# Designing a minibinder for prefoldin subunit 1

How does a small protein grip a surface that mixes exposed backbone, greasy side chains and charge? This site on prefoldin subunit 1, from a seed plant, is a β-hairpin flanked by helices. Its strands offer hydrogen bonds and the aromatic rings of Y58 and F65, while its turn carries the positive R63.

Target sequence: MADEATRAAFMEIQASMIELTGKLKQVQNQMRNKEGDRKRAFLTLEELRPLPEETNTYKSIGRTFVLEPKTVLEGEQEQKLKDSEAAVASLQTSKEYLEKQVAEVENNLRELLQQEPGIAQQIMSMSM

Starting binder, 85 residues: SPPRERTMYIARDDELVRLVLTVDGSVATAESADGRLRWTYDEENGSAYDEIDGRRVPPPPVFIDEDGFPVPLSAVMAELVRELQ

Predicted starting complex, target first:
């Protein structure tokens, strides 16, 4: 029979797992978005580079078309590429840290289950 | 029914040039008040032209849309025409 402190520890571990896996999913989604940004910047550069230098190039903002030199637009895409690469690297570091924390919480859960066999079943039967 | 027209702008440095988009059949024209700048789009053949001082300017201009993709003048004009309706 699990005492109140042991049941509280189990529930705290479960809450930590839910929080950490939620944060991990959010980081993974952000990485996917930044990788999309990186791919878009790369492809846009490939479309701009073969254009003749005299080509009039614009940034579209609603119904306003801002004239910008082709070399300036290329520089902006190169900066977006650099920034998105840095963001992915930073998010990868965060992902690895969160994965480590999940592994620690998983180990704590495993140890609790070894010391208190059947605690998960006891808690489920009480909440029913 | 009201005439089909809409305003749009070209911004460069400190200058804002107003263009008026009008549609006549399958042809759309965005033109400045002094007639010096004109974009023409023919929906039937998909062609689009940039004219400065009455002369076509090859190559046609290219636009970076709000999602960061390059689009041709024809696509920009087609979207402007669609929004007019």
């Amino acid at each position: 029979m699990a005492d109140e402190a042991t049941r509280a520890a189990f529930m705290e571990i479960q809450a930590s797992m839910i929080e950490l896996t939620g944060k991990l999913k959010q980081v993974q989604n952000q990485m996917r978005n930044k990788e999309g940004d990186r791919k878009r910047a790369f492809l846009t550069l490939e479309e701009l580079r073969p254009l003749p230098e005299e080509t009039n190039t614009y940034k579209s903002i609603g119904r306003t078309f801002v004239l910008e030199p082709k070399t300036v637009l290329e520089g902006e895409q190169e900066q977006k590429l650099k920034d998105s690469e840095a963001a992915v690297a930073s998010l990868q570091t965060s992902k690895e840290y969160l994965e480590k924390q999940v592994a620690e919480v998983e180990n704590n859960l495993r140890e609790l289950l070894q010391q208190e066999p059947g605690i998960a079943q006891q808690i489920m039967s009480m909440s029913m | 029914s009201p005439p089909r027209e809409r305003t749009m702008y070209i911004a460069r440095d400190d200058e804002l040039v107003r263009l008026v988009l009008t549609v006549d059949g399958s042809v759309a024209t965005a033109e400045s008040a002094d007639g010096r700048l004109r974009w023409t789009y023919d929906e039937e053949n998909g062609s689009a032209y940039d004219e400065i001082d009455g002369r076509r300017v090859p190559p046609p201009p290219v636009f970076i849309d709000e999602d960061g993709f390059p689009v041709p003048l024809s696509a920009v004009m087609a979207e402007l025409v669609r929004e007019l309706q």

All structures here are computed, and so is every judgment that binding rises, falls or holds steady. Mutations are always in the binder, and each design is built on and compared with the current lead, initially the starting binder.

## 1. M8R/P70A

M8, in binder strand 1, rests against target R63 and F65, while P70, in strand 7, meets target helix residues T44 and E47. Introduce M8R/P70A and you get a predicted improvement in binding. R8 keeps both partners, perhaps because its long hydrocarbon stem substitutes for methionine despite the like charge nearby. A70 retains only target E47. The contacts do not explain the gain, but this design becomes the current lead.

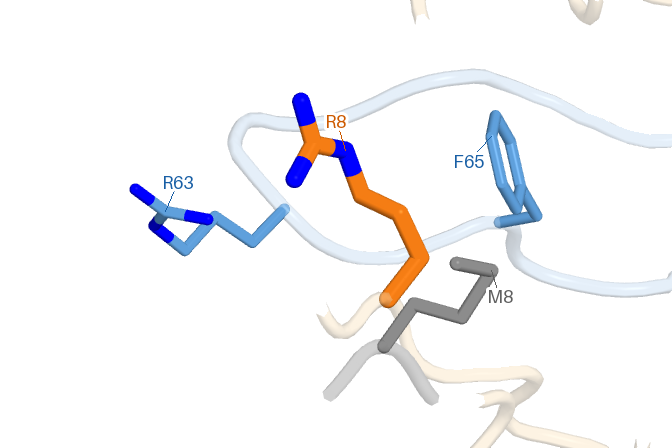
M8R beside target R63 and F65, with the old side chain gray, the new one orange and target residues blue. Each close-up shows one of several predicted models, with close polar atoms joined by dashes; the text follows the consensus of the predictions, so the two can differ.

## 2. D50N/I64R/D65N

I64, in strand 6, lies against target L48 and K59 and pairs its backbone with target Y58 and S60. D50 and D65 merely graze target N56 and S60, respectively. D50N/I64R/D65N appears severely detrimental to predicted binding. R64 forms salt bridges with target E68 and E76, but it leaves L48 and sits near the positive K59. The binder shifts, losing contacts at V62 and E66. New salt bridges may be poor compensation for hydrophobic packing.

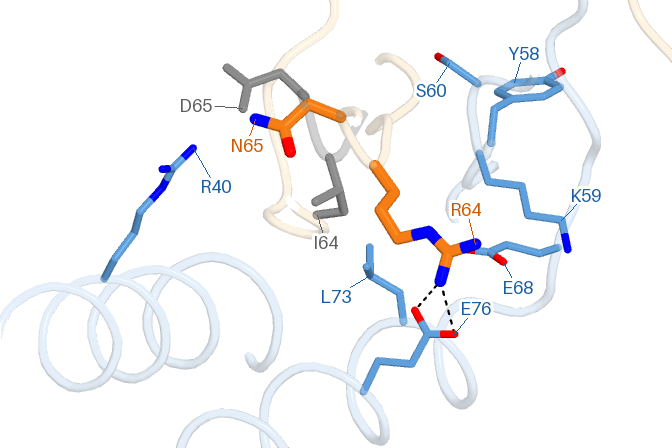
I64R and D65N with target R40, Y58, K59, S60, E68, L73 and E76.

## 3. I64R/A70S

This design changes I64, the partner of target L48 and K59, along with A70, which touches target E47. The computed verdict: a greatly impaired binder. No reliable bound arrangement emerges. Arginine at 64 is shared with design 2, casting suspicion on that charge, though it is never tested alone.

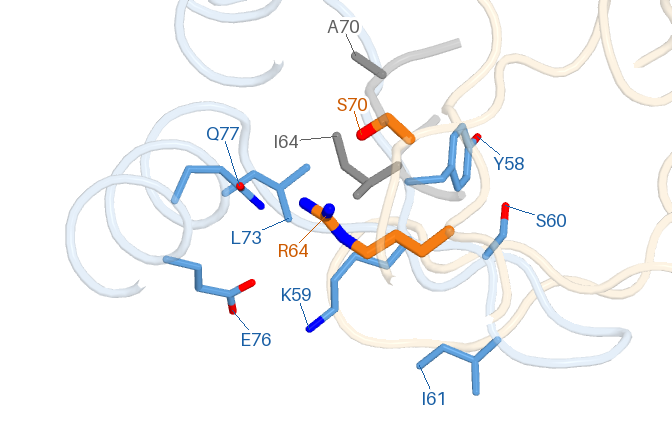
I64R and A70S laid onto the lead's pose, near target Y58, K59, S60 and L73.

## 4. R6Y/E66D

Both positions are in binder loops. R6 has no consistent partner, while E66 leans on target I61 and hydrogen-bonds to the backbone of target G62. Make these mutations and the model shows no real shift in binding. Y6 brushes target R63, and the shorter D66 only skims the turn. Elsewhere, binder L19 reaches target F65 and binder E83 pairs with target R63, possibly offsetting the loss. The current lead stays.

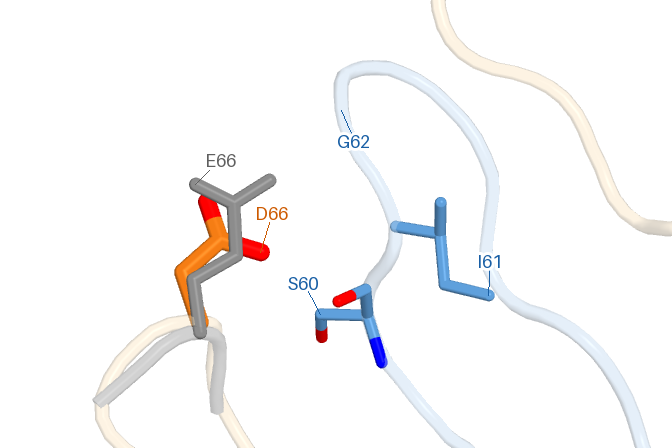
E66D beside target S60, I61 and G62.

## 5. Y9I/P60S/I64Q

Y9 pairs its backbone with target R63 and F65 and covers target T64. P60 grazes target T55, and I64 contacts target L48 and K59. Y9I/P60S/I64Q appears highly detrimental to predicted binding, leaving no trustworthy pose. Both pairing strands change at once, so lost packing on either could be responsible.

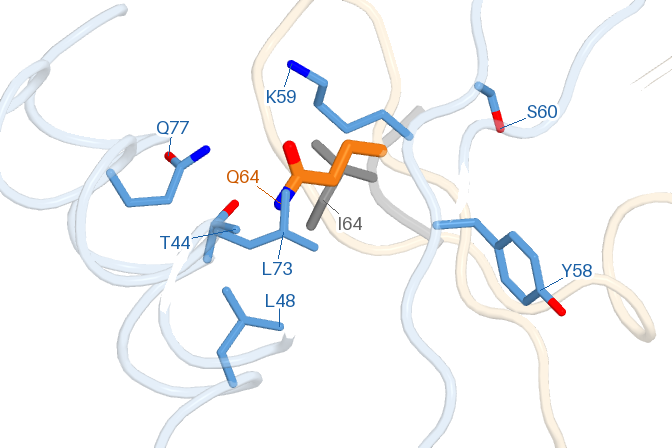
I64Q placed on the lead's pose, among target L48, Y58, K59, S60 and L73.

## 6. R8Y/W39F

R8 lies on target R63 and F65, and W39, in strand 4, spans target Y58 and F65. The predicted verdict: an equivalent binder. Y8 keeps the same partners without the charge repulsion, while the smaller F39 hardly reaches Y58. Binder I10 now meets target F65, which may compensate. Neither mutation is carried forward.

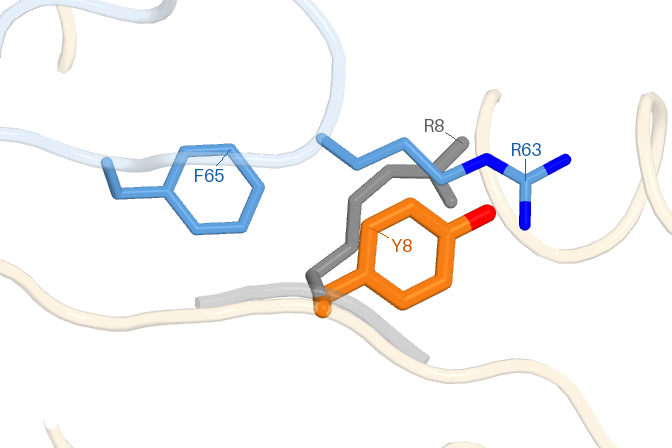
R8Y with target R63 and F65.

## 7. R8Y/I52K/E66D

Here R8 (on target R63 and F65) and E66 (on target I61 and G62) change along with I52, which brushes target N56 from strand 5. Introduce all three and predicted binding stays about level. Y8 again holds its partners, K52 finds no lasting one, and D66 loosens from the turn. Binder I10, L19 and L80 gain contact with target F65, perhaps balancing matters. The current lead is retained.

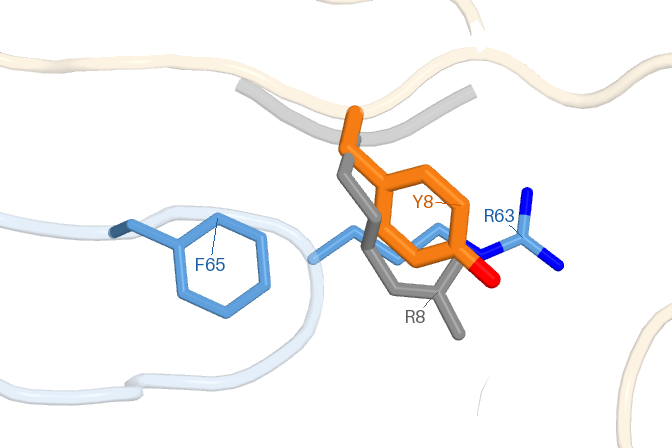
R8Y next to target R63 and F65.

## 8. A11Q/I52E/F69L

A11 pairs its backbone with target F65 and L67 and touches target V66. I52 grazes target N56, and F69, in strand 7, rests on target R40. A11Q/I52E/F69L appears beneficial to predicted binding. Q11 and L69 preserve the old contacts, while E52 hydrogen-bonds to target N56, whose amide suits a polar partner.

Elsewhere, binder R6 and E83 engage target R63 and binder L19 meets target F65, although I10 and E66 lose some packing. The new bond at 52 plausibly helps, but no mutation is isolated. All three pass into the current lead.

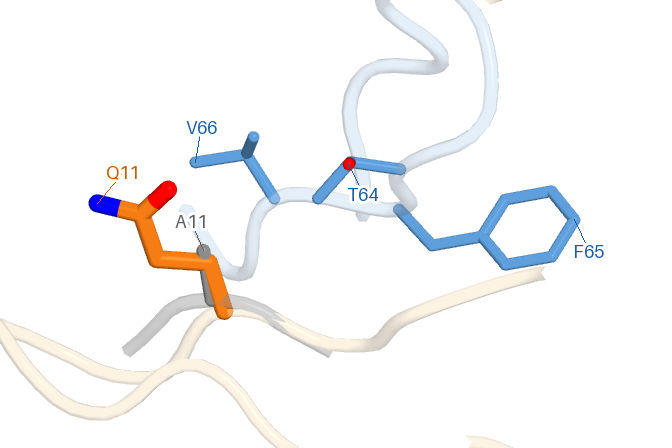
A11Q with target T64, F65 and V66.

## 9. R8A/P61F

R8 covers target R63 and F65, and the loop residue P61 nestles against target N56 and Y58. The computed verdict: a much weaker binder, with no dependable pose. Alanine may be too short to replace arginine's stem, while phenylalanine could crowd Y58 or relax a loop that proline stiffens.

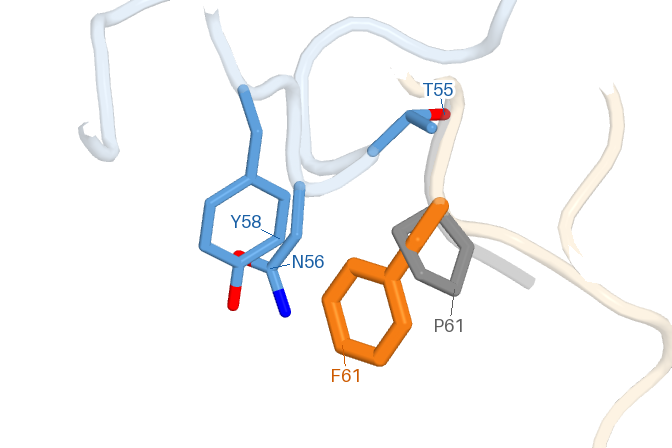
P61F overlaid on the lead's pose, by target T55, N56 and Y58.

## 10. L37F/V62N

L37, in strand 4, lightly touches target Y58. V62, in strand 6, contacts target L51 and pairs its backbone with target N56 and Y58. Introduce L37F/V62N and you get a steep predicted decline in binding, without a convincing complex. Asparagine favors strands less than valine does and is a poor partner for leucine, though the added bulk at 37 could also matter.

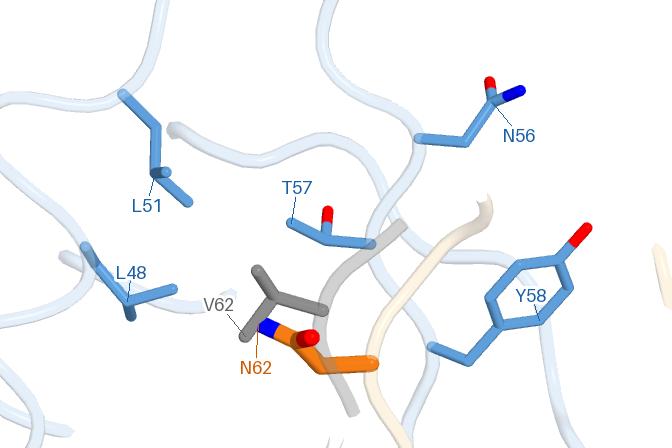
V62N laid onto the lead's pose, near target L51, N56 and Y58.

## 11. E5Y/Y9L

E5 grazes target R63 from a loop, while Y9 pairs with the hairpin and covers target T64. E5Y/Y9L appears strongly detrimental to predicted binding, and the model cannot place the binder confidently. As in design 5, an aliphatic residue replaces Y9, suggesting that the ring matters. Removing a negative charge near target R63 may contribute too.

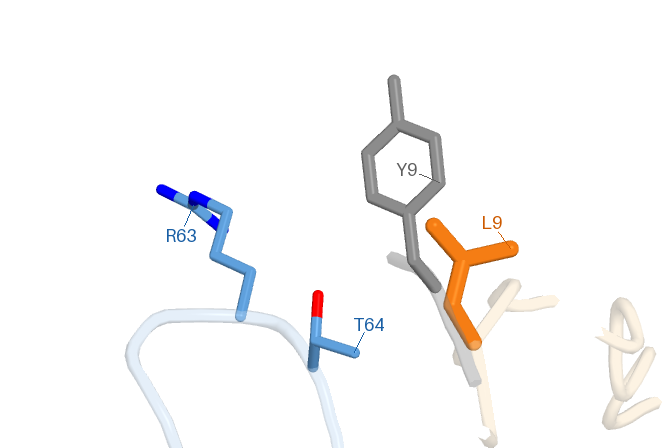
Y9L with target R63 and T64.

## 12. I10S/E52H/P61Q

I10, in strand 1, lightly touches target Y58, T64 and F65. E52 hydrogen-bonds to target N56, and P61 sits against target N56 and Y58. The predicted verdict: a badly impaired binder. S10 bonds to the backbone of target F65, and H52 to target N56 and Y58. Yet Q61 scarcely reaches N56, and binder L19 and P59 lose their hold on target F65 and P52. The added hydrogen bonds seem unable to replace nonpolar packing.

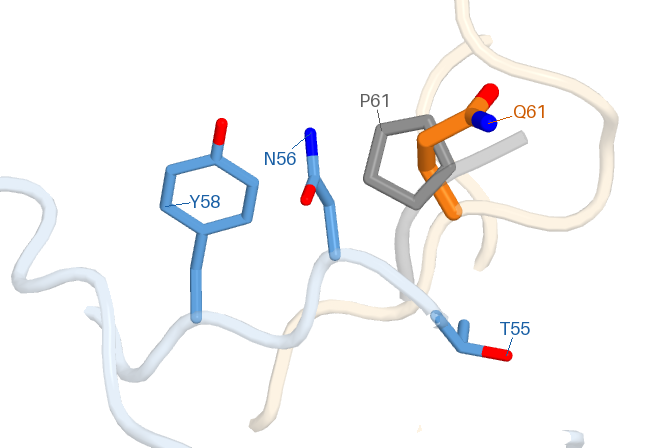
P61Q beside target T55, N56 and Y58.

## 13. I10T/E83A

I10 sits at the edge of target Y58 and F65, and E83, on the binder's helix, forms a salt bridge with target R63. Introduce I10T/E83A and predicted binding falls sharply, with no credible pose. Alanine cannot make that bridge, and threonine brings a hydroxyl near the aromatic rings. Either could be costly.

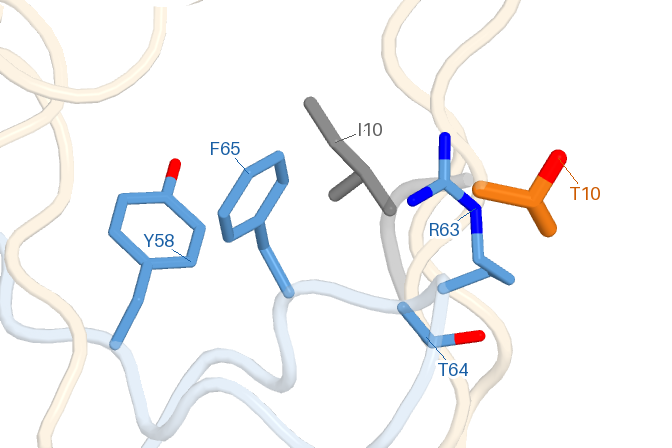
I10T placed on the lead's pose, with target Y58, R63, T64 and F65.

## 14. E66Y/L80M

E66 hydrogen-bonds to the backbone of target G62, and the helix residue L80 presses on target F65. E66Y/L80M appears very detrimental to predicted binding, yielding no reliable complex. Aspartate at 66 was tolerated in designs 4 and 7, so tyrosine's bulk or lack of charge is a likelier problem than the lost bond alone. Methionine may also fit F65 less snugly.

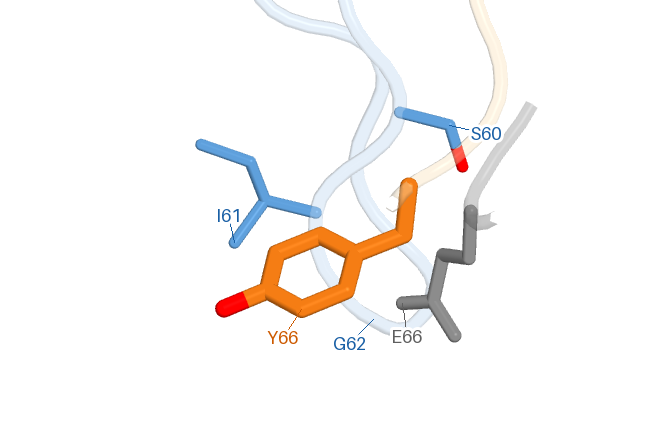
E66Y near target S60, I61 and G62.

## 15. R6E/I10E/D65Y

R6 makes a backbone hydrogen bond with target R63, I10 borders target Y58 and F65, and D65 brushes target S60. The computed verdict: a far poorer binder, with no settled placement. This is another polar replacement of I10 in a design that fares badly, hinting that it supports the hydrophobic patch or the binder's own fold.

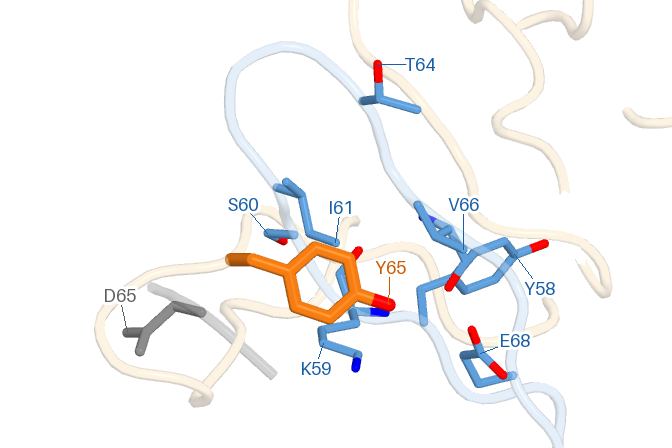
D65Y overlaid on the lead's pose, near target K59, S60, I61 and E68.

## 16. R8K/A70P

R8 rests on target R63 and F65, and A70 on target E47. Introduce R8K/A70P, which restores the original proline, and you get a large predicted decline in binding. The binder shifts: K8 lands on target Y58, P70 has no stable partner, and binder Y9 loses target R63 and T64. Keeping the charge at 8 does not preserve the pose here, though proline may share the blame.

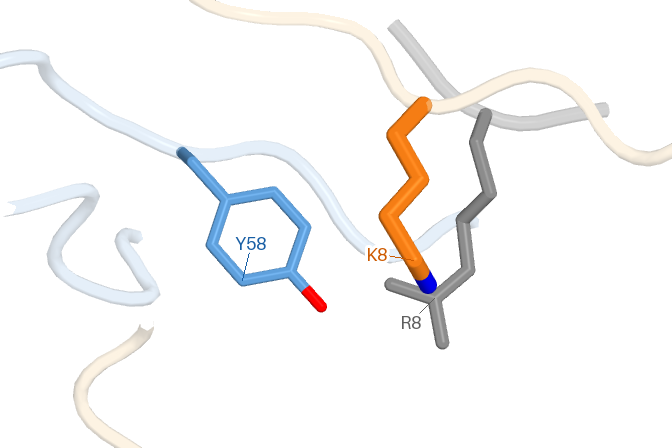
R8K with target Y58, the old binder laid onto the new pose.

## What this target wants

The best overall is design 8, which carries M8R/A11Q/I52E/F69L/P70A and is predicted to bind far better than the starting binder.

Final sequence: SPPRERTRYIQRDDELVRLVLTVDGSVATAESADGRLRWTYDEENGSAYDEEDGRRVPPPPVFIDEDGLAVPLSAVMAELVRELQ

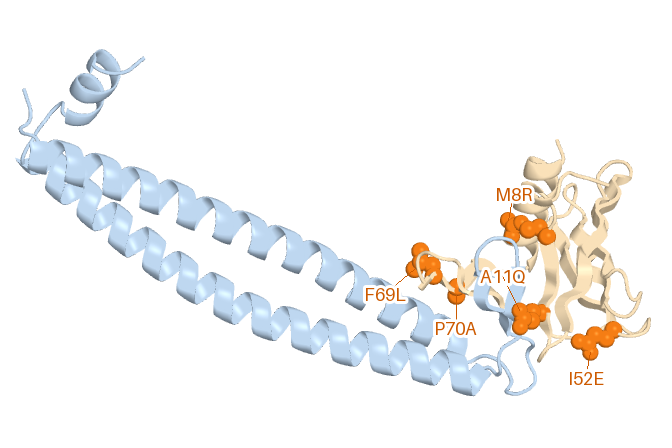
The final complex, with the target pale blue, the binder pale orange and side chains that differ from the start as orange spheres.

The predictions favor backbone pairing along both hairpin edges: binder Y9 and Q11 with target R63, F65 and L67, and binder V62 and I64 with target N56, Y58 and S60. Since mutations always came in groups, individual side-chain preferences remain inferences.

The favored pattern is an aromatic ring at binder position 9, proline at 61, and branched hydrophobic residues at 10, 62 and 64. Binder L19, W39, F63, V76 and L80 cover target F65, with W39 and F63 also meeting Y58. Position 8 accepts arginine or tyrosine, and alanine accompanies the gain at 70. Polar partners fit at the rim: binder D50 and E52 for target N56, E83 for target R63, and an acidic residue at 66 for the turn.

The predictions argue against polar residues at 10, 62 or 64, against replacing Y9 or P61, and against trading close packing for extra hydrogen bonds or salt bridges.